A helical surface that mixes small hydrophobic patches with acidic and basic side chains poses a double problem: a binder must cover the nonpolar parts without burying charges that have no partner. The site considered here, on a bacterial SnoaL-like domain-containing protein, was such a surface, and the binder was a 76-residue miniprotein.

Target sequence: MSNNMQTVRESYEAFHRRDLPGVLAALAPDVRWTHPDGMSPYGLGGTKRGHDEVIAFIRHVPTHIAEMRLEPDEFIESGERIVVLGTRRVTAATGRSATLKFVHVWRFENGRAVTFEDHFDTAEMIKLFAA

Starting binder: MNLEEILKKLEEVIGVKAEEWEWGKLGDNYRFKKGDKKVFFFLPPSKRVLFISTPTTNPKKFTDVDEMLEYVKSII

In silico complex, binder last:
């Protein structure tokens, strides 16, 4: 297992422990951290730059999502990139739950992620937020 | 930046007391709930920037407390 792959796996474990310092340890200081623009009406979309903005995003998540459990399934490493395919169990603040697919794309430089992208079906996610 | 002074000013502008709002163990995060409106304030550990968000907005970054307060007035 490469050092970058170990870093990615440890980041998911830190996420499940709610260990925000552990999540940030994977990220370069100038990371570009992106979620789909379709999430912007909920304050959860677009690109965050650097640790302060990533933390602000993560602390905003509970406004809409009460609980999330990531289940990474497949890890594909190609050069500086790691693509993770999986599902996540999402419980919205409304109480609705679903299992949704995700794709994460990590790109590394010098042992830290310089980009991170979360790709998913925003229409399916947004259905959970409806009153 | 002085957290207590900032929170007092936000409480005056919004008209409600700050409520500590936690996920994880980094920085200072507060919620102001006025009826159906919610305003979130976040001061990261760096203490160099301030963030304001609502349920329908991305966190907006500020480096000046007065600019942040004027923004909060405009959305409340």
């Amino acid at each position: 297992m490469s050092n970058n792959m170990q870093t990615v796996r440890e980041s998911y474990e830190a996420f499940h422990r709610r260990d925000l310092p552990g999540v940030l340890a994977a990220l370069a200081p100038d990371v570009r951290w992106t979620h789909p623009d379709g999430m912007s009406p909920y304050g959860l979309g677009g690109t965050k730059r650097g640790h302060d903005e990533v933390i602000a995003f993560i602390r905003h998540v509970p406004t809409h999502i009460a609980e999330m459990r990531l289940e990474p399934d497949e890890f594909i490493e190609s050069g500086e990139r790691i693509v993770v395919l999986g599902t996540r169990r999402v419980t919205a603040a409304t109480g609705r739950s679903a299992t949704l697919k995700f794709v994460h794309v990590w790109r590394f430089e010098n042992g830290r992620a310089v980009t991170f992208e979360d790709h998913f079906d925003t229409a399916e996610m947004i259905k959970l937020f409806a009153a | 930046m002085n957290l207590e002074e900032i929170l007092k000013k936000l409480e005056e502008v919004i008209g409600v007391k700050a409520e500590e709002w936690e996920w994880g163990k980094l920085g200072d995060n507060y919620r102001f709930k006025k009826g159906d409106k919610k305003v979130f304030f976040f001061l990261p550990p760096s203490k160099r920037v301030l963030f304001i968000s609502t349920p329908t907005t991305n966190p907006k970054k500020f480096t000046d407390v007065d600019e942040m307060l004027e923004y909060v007035k405009s959305i409340i």

At the start, the binder's F42 and F51 lay along the target helix running from D52 to R59, while its W21 and W23 gathered around target P62. All structures and binding changes came from a computational model's assessment of each variant's interface, not from measurement.

## Step 1: G24T and F51N

Together, G24T and F51N were predicted to destabilize the complex. Binder F51, on the third strand, had rested against target D52, E53 and A56, whereas the loop residue G24 only grazed target R18 and R59. The variant could not be placed reliably. Loss of the broad aromatic face was a plausible cause, though the edits were not separated.

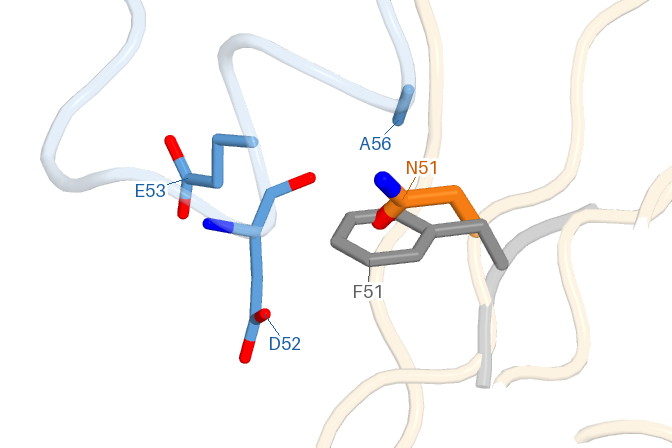
F51N beside target D52, E53 and A56, with the variant laid onto the earlier pose; the old side chain is gray, the new one orange and the target residues blue. Only one of the repeated predictions is pictured each time, with dashes for its possible hydrogen bonds; only those that persist from model to model count as bonds in the text.

## Step 2: F51K and N58H

Pairing F51K with N58H gave a large predicted loss. The ring at binder position 51 was again removed, along with a loop asparagine that had touched target G43 and hydrogen-bonded to target K48 and the G45 backbone. Lysine might seem suited to the target's acidic D52 and E53, but no dependable pose emerged to support that idea.

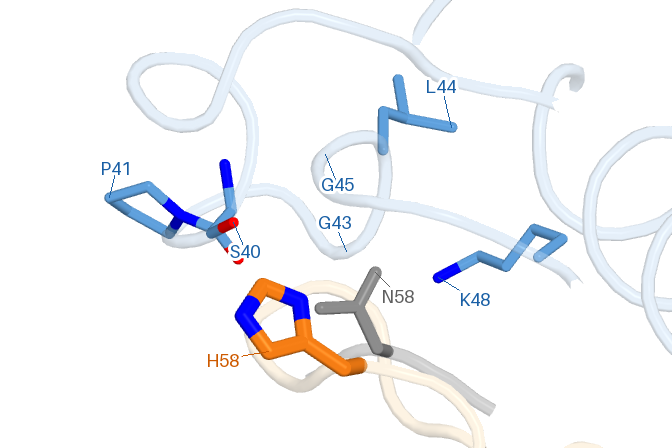
N58H, overlaid on the earlier pose, near target G43, G45 and K48.

## Step 3: S46L and T57K

The loop edits S46L and T57K were predicted to impair binding. Binder S46 had hydrogen-bonded to target D52, which a leucine side chain cannot do, while T57 had only brushed target G43 and H60. The missing hydroxyl may have mattered, but the new arrangement was uncertain. The starting design remained the running best.

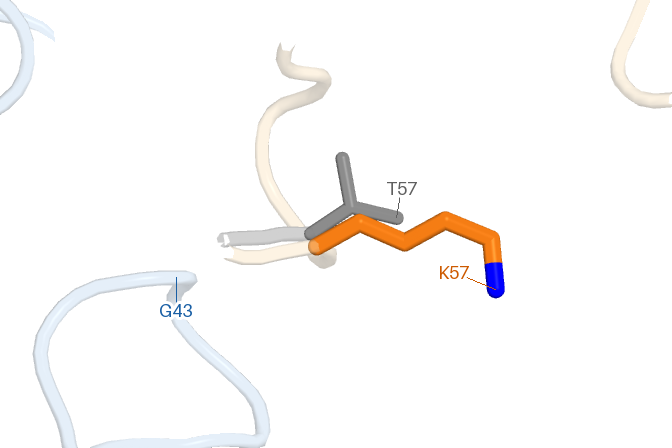
T57K beside target G43.

## Step 4: N29S and N58G

N29S with N58G produced a predicted gain and became the running best. On the first strand, S29 made less contact with target R59 than asparagine had, and G58 gave up the hydrogen bonds to target G45 and K48. Binder F40 also left target T63, and binder S53 lost its bond to target H60. In exchange, binder T56 formed a backbone-to-backbone hydrogen bond with target G43, and binder P59 settled against target H60. Glycine's flexibility may have let the loop fit better, although neither edit was tested alone.

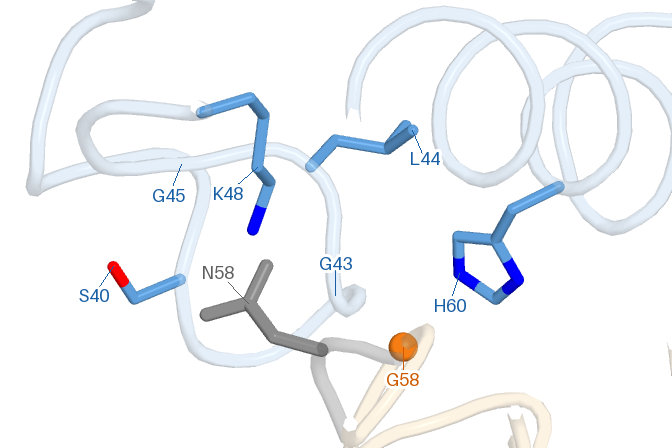
N58G among target G43, G45, K48 and H60.

## Step 5: G24D and P55L

A predicted loss followed from G24D and P55L. Binder D24 gained contact with target L20 and a salt bridge to target R59. L55, like the loop proline before it, lay against target T63 and bonded through its backbone to target H64. These apparently favorable contacts did not explain the result.

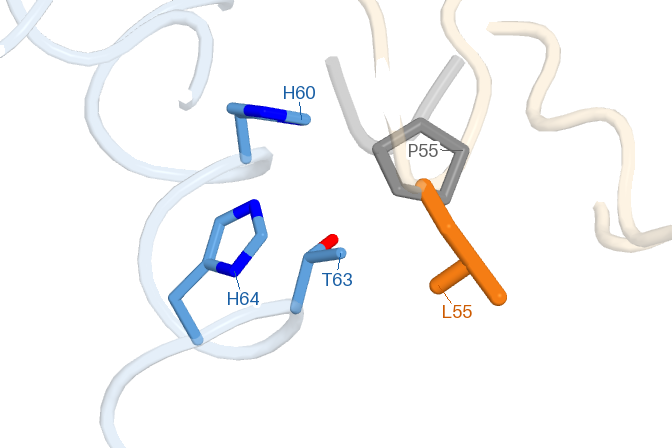
P55L beside target H60, T63 and H64.

## Step 6: F42Y and P55L

Combining F42Y with P55L was predicted to destabilize the complex. On the second strand, tyrosine covered target I55, A56 and R59 as phenylalanine had, and L55 kept proline's contacts. Binder F40 returned to target T63, but the bond between binder T56 and target G43 disappeared, suggesting an unfavorable shift in that loop.

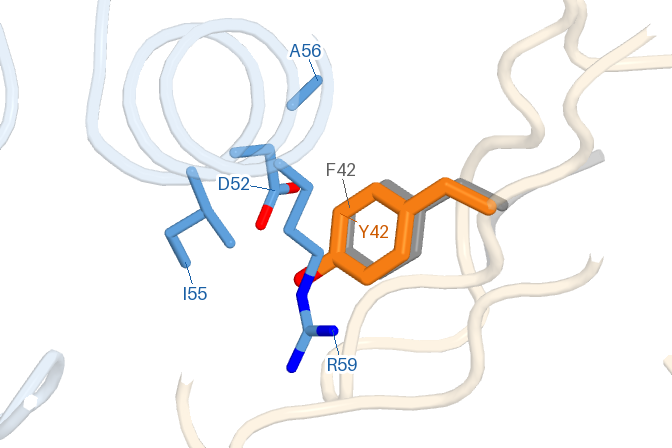
F42Y against target D52, I55, A56 and R59.

## Step 7: F42Q and P59S

F42Q and P59S were predicted to impair binding. Both new residues hydrogen-bonded to the backbone of target A56, and the binder's G27 backbone reached target R59. However, packing against target I55 and H60 was lost, as was the bond from binder T56 to target G43. Polar groups must shed water to pair up, so the new bonds probably repaid less than the rings had provided.

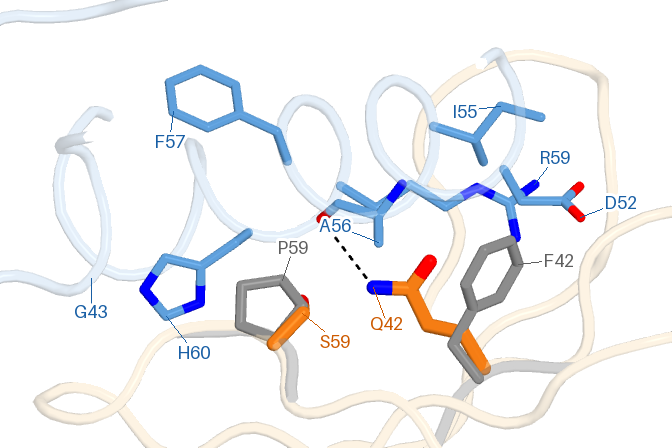
F42Q and P59S near target I55, A56, R59 and H60.

## Step 8: G24D, K47G and P55L

The combination of G24D, K47G and P55L brought a predicted loss. Binder D24 formed a salt bridge with target R59, position 55 kept its contacts, and loop position 47 had no lasting partner before or after. The bond from binder T56 to target G43 again broke, a possible cost, though step 5 had fallen short without losing it.

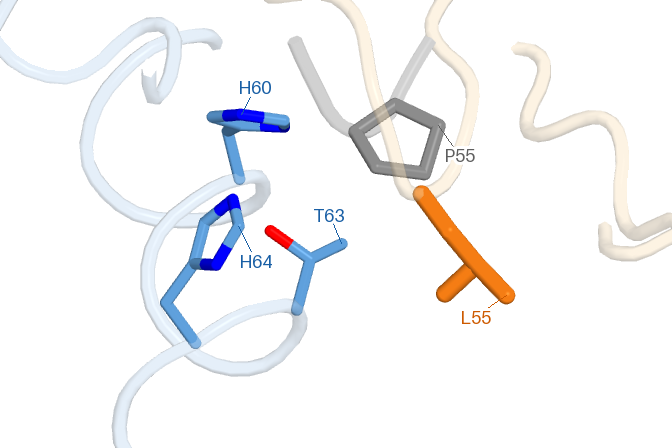
P55L with target H60, T63 and H64.

## Step 9: G24D and V49A

With V49A as its companion, G24D was predicted to stabilize the complex, and both entered the running best. Target R59 now received a salt bridge from binder D24 and hydrogen bonds from binder S29 and the G27 backbone. The smaller A49 largely withdrew from target D52. Arginine can donate hydrogen bonds in several directions, so this fuller set of partners plausibly helped where the salt bridge had not been enough in steps 5 and 8. The share due to V49A remained unresolved.

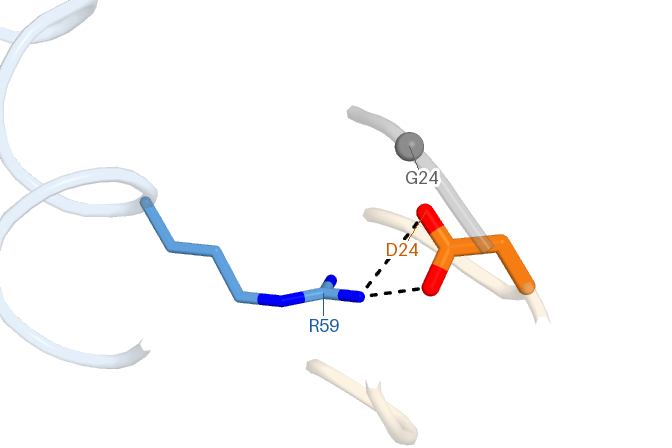
G24D beside target R59, with the old binder laid onto the new pose.

## Step 10: P44S, F51Y and P59A

A large predicted loss came from P44S, F51Y and P59A. Binder P44 had leaned on target D52, F51 on target D52, E53 and A56, and P59 on target A56 and H60. No trustworthy placement was found for the variant. Removing the prolines could have loosened their loops, and the added hydroxyl might have fitted poorly near the acidic residues.

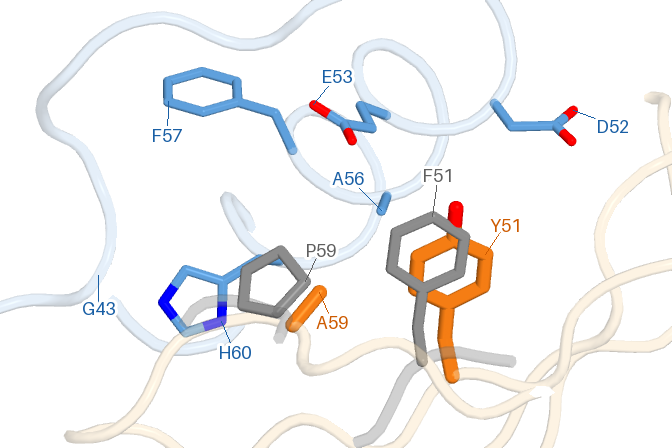
F51Y and P59A near target D52, E53, A56 and H60.

## Step 11: S29Q, P44Y and T56I

S29Q, P44Y and T56I were predicted to impair binding severely. Binder Q29 touched target R59 without serine's hydrogen bond, Y44 engaged that arginine instead of target D52, and I56 lost the backbone bond to target G43. Binder F42 also came away from target I55 and A56. The larger side chains appeared to have shifted the interface, and new packing by binder W23 and D24 did not compensate.

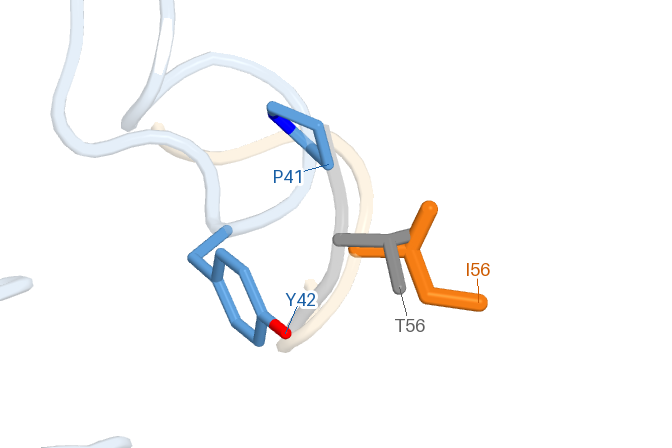
T56I beside the target's P41 and Y42.

## Step 12: K25I, F42Y and S46R

Introducing K25I, F42Y and S46R was predicted to destabilize the complex. Binder Y42 preserved phenylalanine's contacts, but I25 lost lysine's packing against target P21, and R46 lost serine's hydrogen bond to target D52. Despite its complementary charge, arginine found no steady partner, perhaps because it was too long for this loop position.

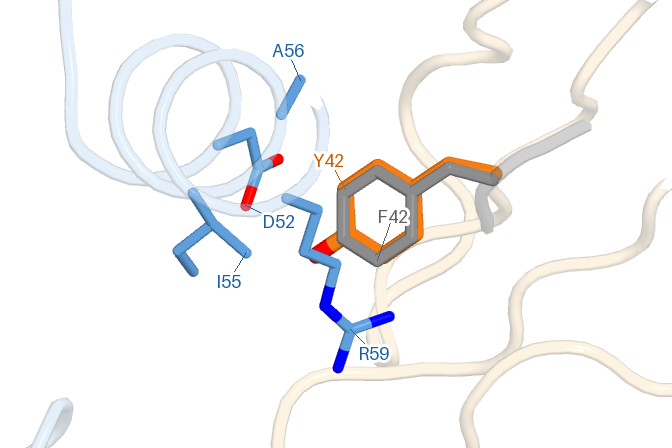
F42Y alongside target D52, I55, A56 and R59.

## Step 13: F42Y, P55L and T57Q

F42Y, P55L and T57Q were predicted to improve binding, and all were carried forward. Binder Y42 exchanged target I55 for H60 while keeping A56 and R59. L55 moved its packing from target T63 to H64, and Q57 only skimmed target G43 and H60. Although binder L26 left target I55, binder W21 now lay against target P62 and T63 and hydrogen-bonded to the R59 backbone.

This reseating may have accounted for the gain. F42Y and P55L had been unfavorable in step 6, but the present variant also carried D24 and A49, so the reversal could not be assigned to T57Q alone.

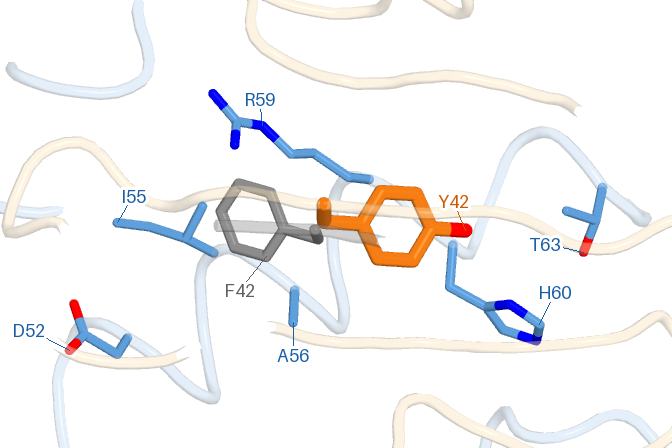
F42Y among target I55, A56, R59, H60 and T63.

## Step 14: D24S and A49S

D24S and A49S led to a steep predicted loss. Binder S24 kept neither the salt bridge to target R59 nor the contact with target L20, and binder W21 lost its bond to the R59 backbone. Binder position 49 remained marginal to target D52, making removal of the negative charge the likelier cause.

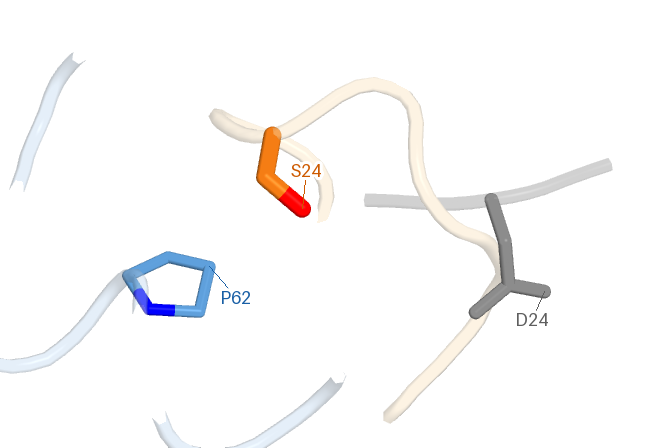
D24S with target P62, the old binder laid onto the new pose.

## Step 15: D28F and Y42W

The pair D28F and Y42W was predicted to destabilize the complex greatly. Binder loop position 28 still scarcely reached target R59, and W42 retained contact with target A56, R59 and H60. The visible change lay elsewhere: binder W21 lost its hold on target R59, P62 and T63. Added bulk at either edited position may have displaced it.

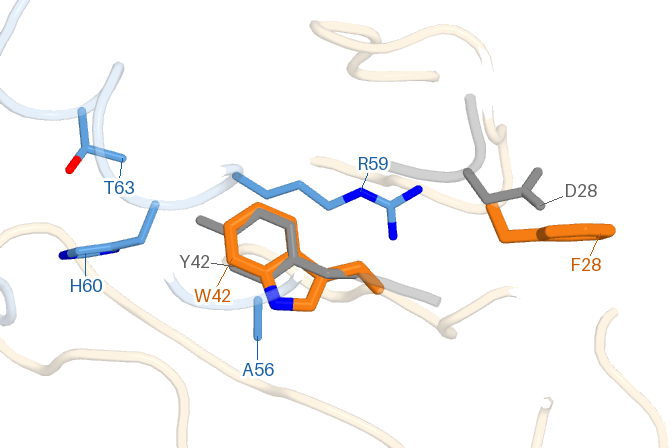
Y42W and D28F near target A56, R59, H60 and T63.

## Step 16: Y42T and P59M

Y42T with P59M gave a predicted loss. Binder T42 hydrogen-bonded to target R59 but no longer covered A56 or H60, while M59 left target H60 and lay against K48, A56 and F57. Binder K25 and L26 gained contacts, yet W21 lost target T63 and its bond to R59, and W23 lost target F15. The new interactions apparently did not make up for the reduced aromatic packing.

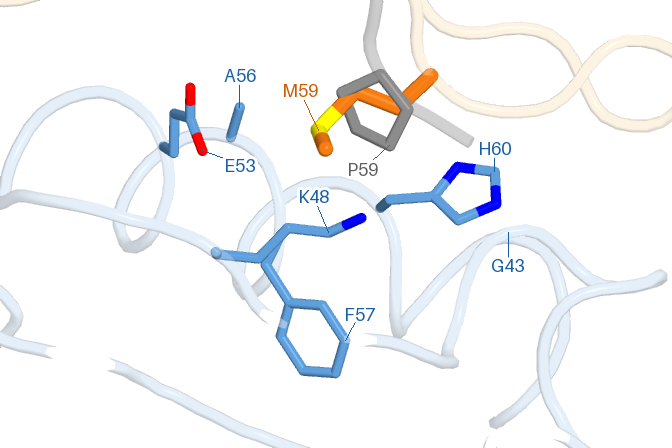
P59M among target K48, A56, F57 and H60.

## The resulting design

The best design overall came from step 13. It carried G24D, N29S, F42Y, V49A, P55L, T57Q and N58G, with a confidently modelled interface and a large predicted gain over the start.

Final binder: MNLEEILKKLEEVIGVKAEEWEWDKLGDSYRFKKGDKKVFFYLPPSKRALFISTLTQGPKKFTDVDEMLEYVKSII

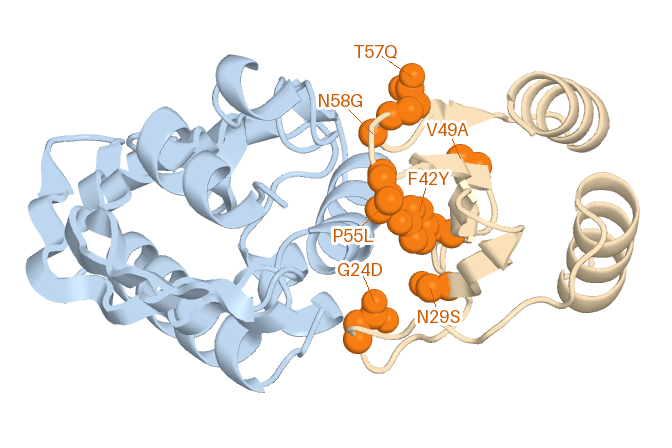
The whole final complex, with the target pale blue, the binder pale orange and side chains that differ from the start as orange spheres.

The predictions favored a binder that surrounded target R59 with an acidic side chain at position 24, a small hydrogen-bonding one at 29 and an aromatic ring at 42. Phenylalanine or tyrosine served at 42, depending on context, whereas variants with glutamine, threonine or tryptophan fell behind. Binder W21 and W23, never themselves edited, covered the patch around target P62 and F15. At the acidic end of the site, the favored design kept binder P44, S46 and F51 against target D52, with binder K61 paired to target E53. It also combined a flexible G58 with P59 resting on target A56 and H60.

Because every edit came with others, these preferences remained inferences. The predictions argued against replacing binder F51, S46 or P59, removing the charge at 24, trading ring packing for extra hydrogen bonds, and adding bulk at positions 28, 29 or 44 near target R59.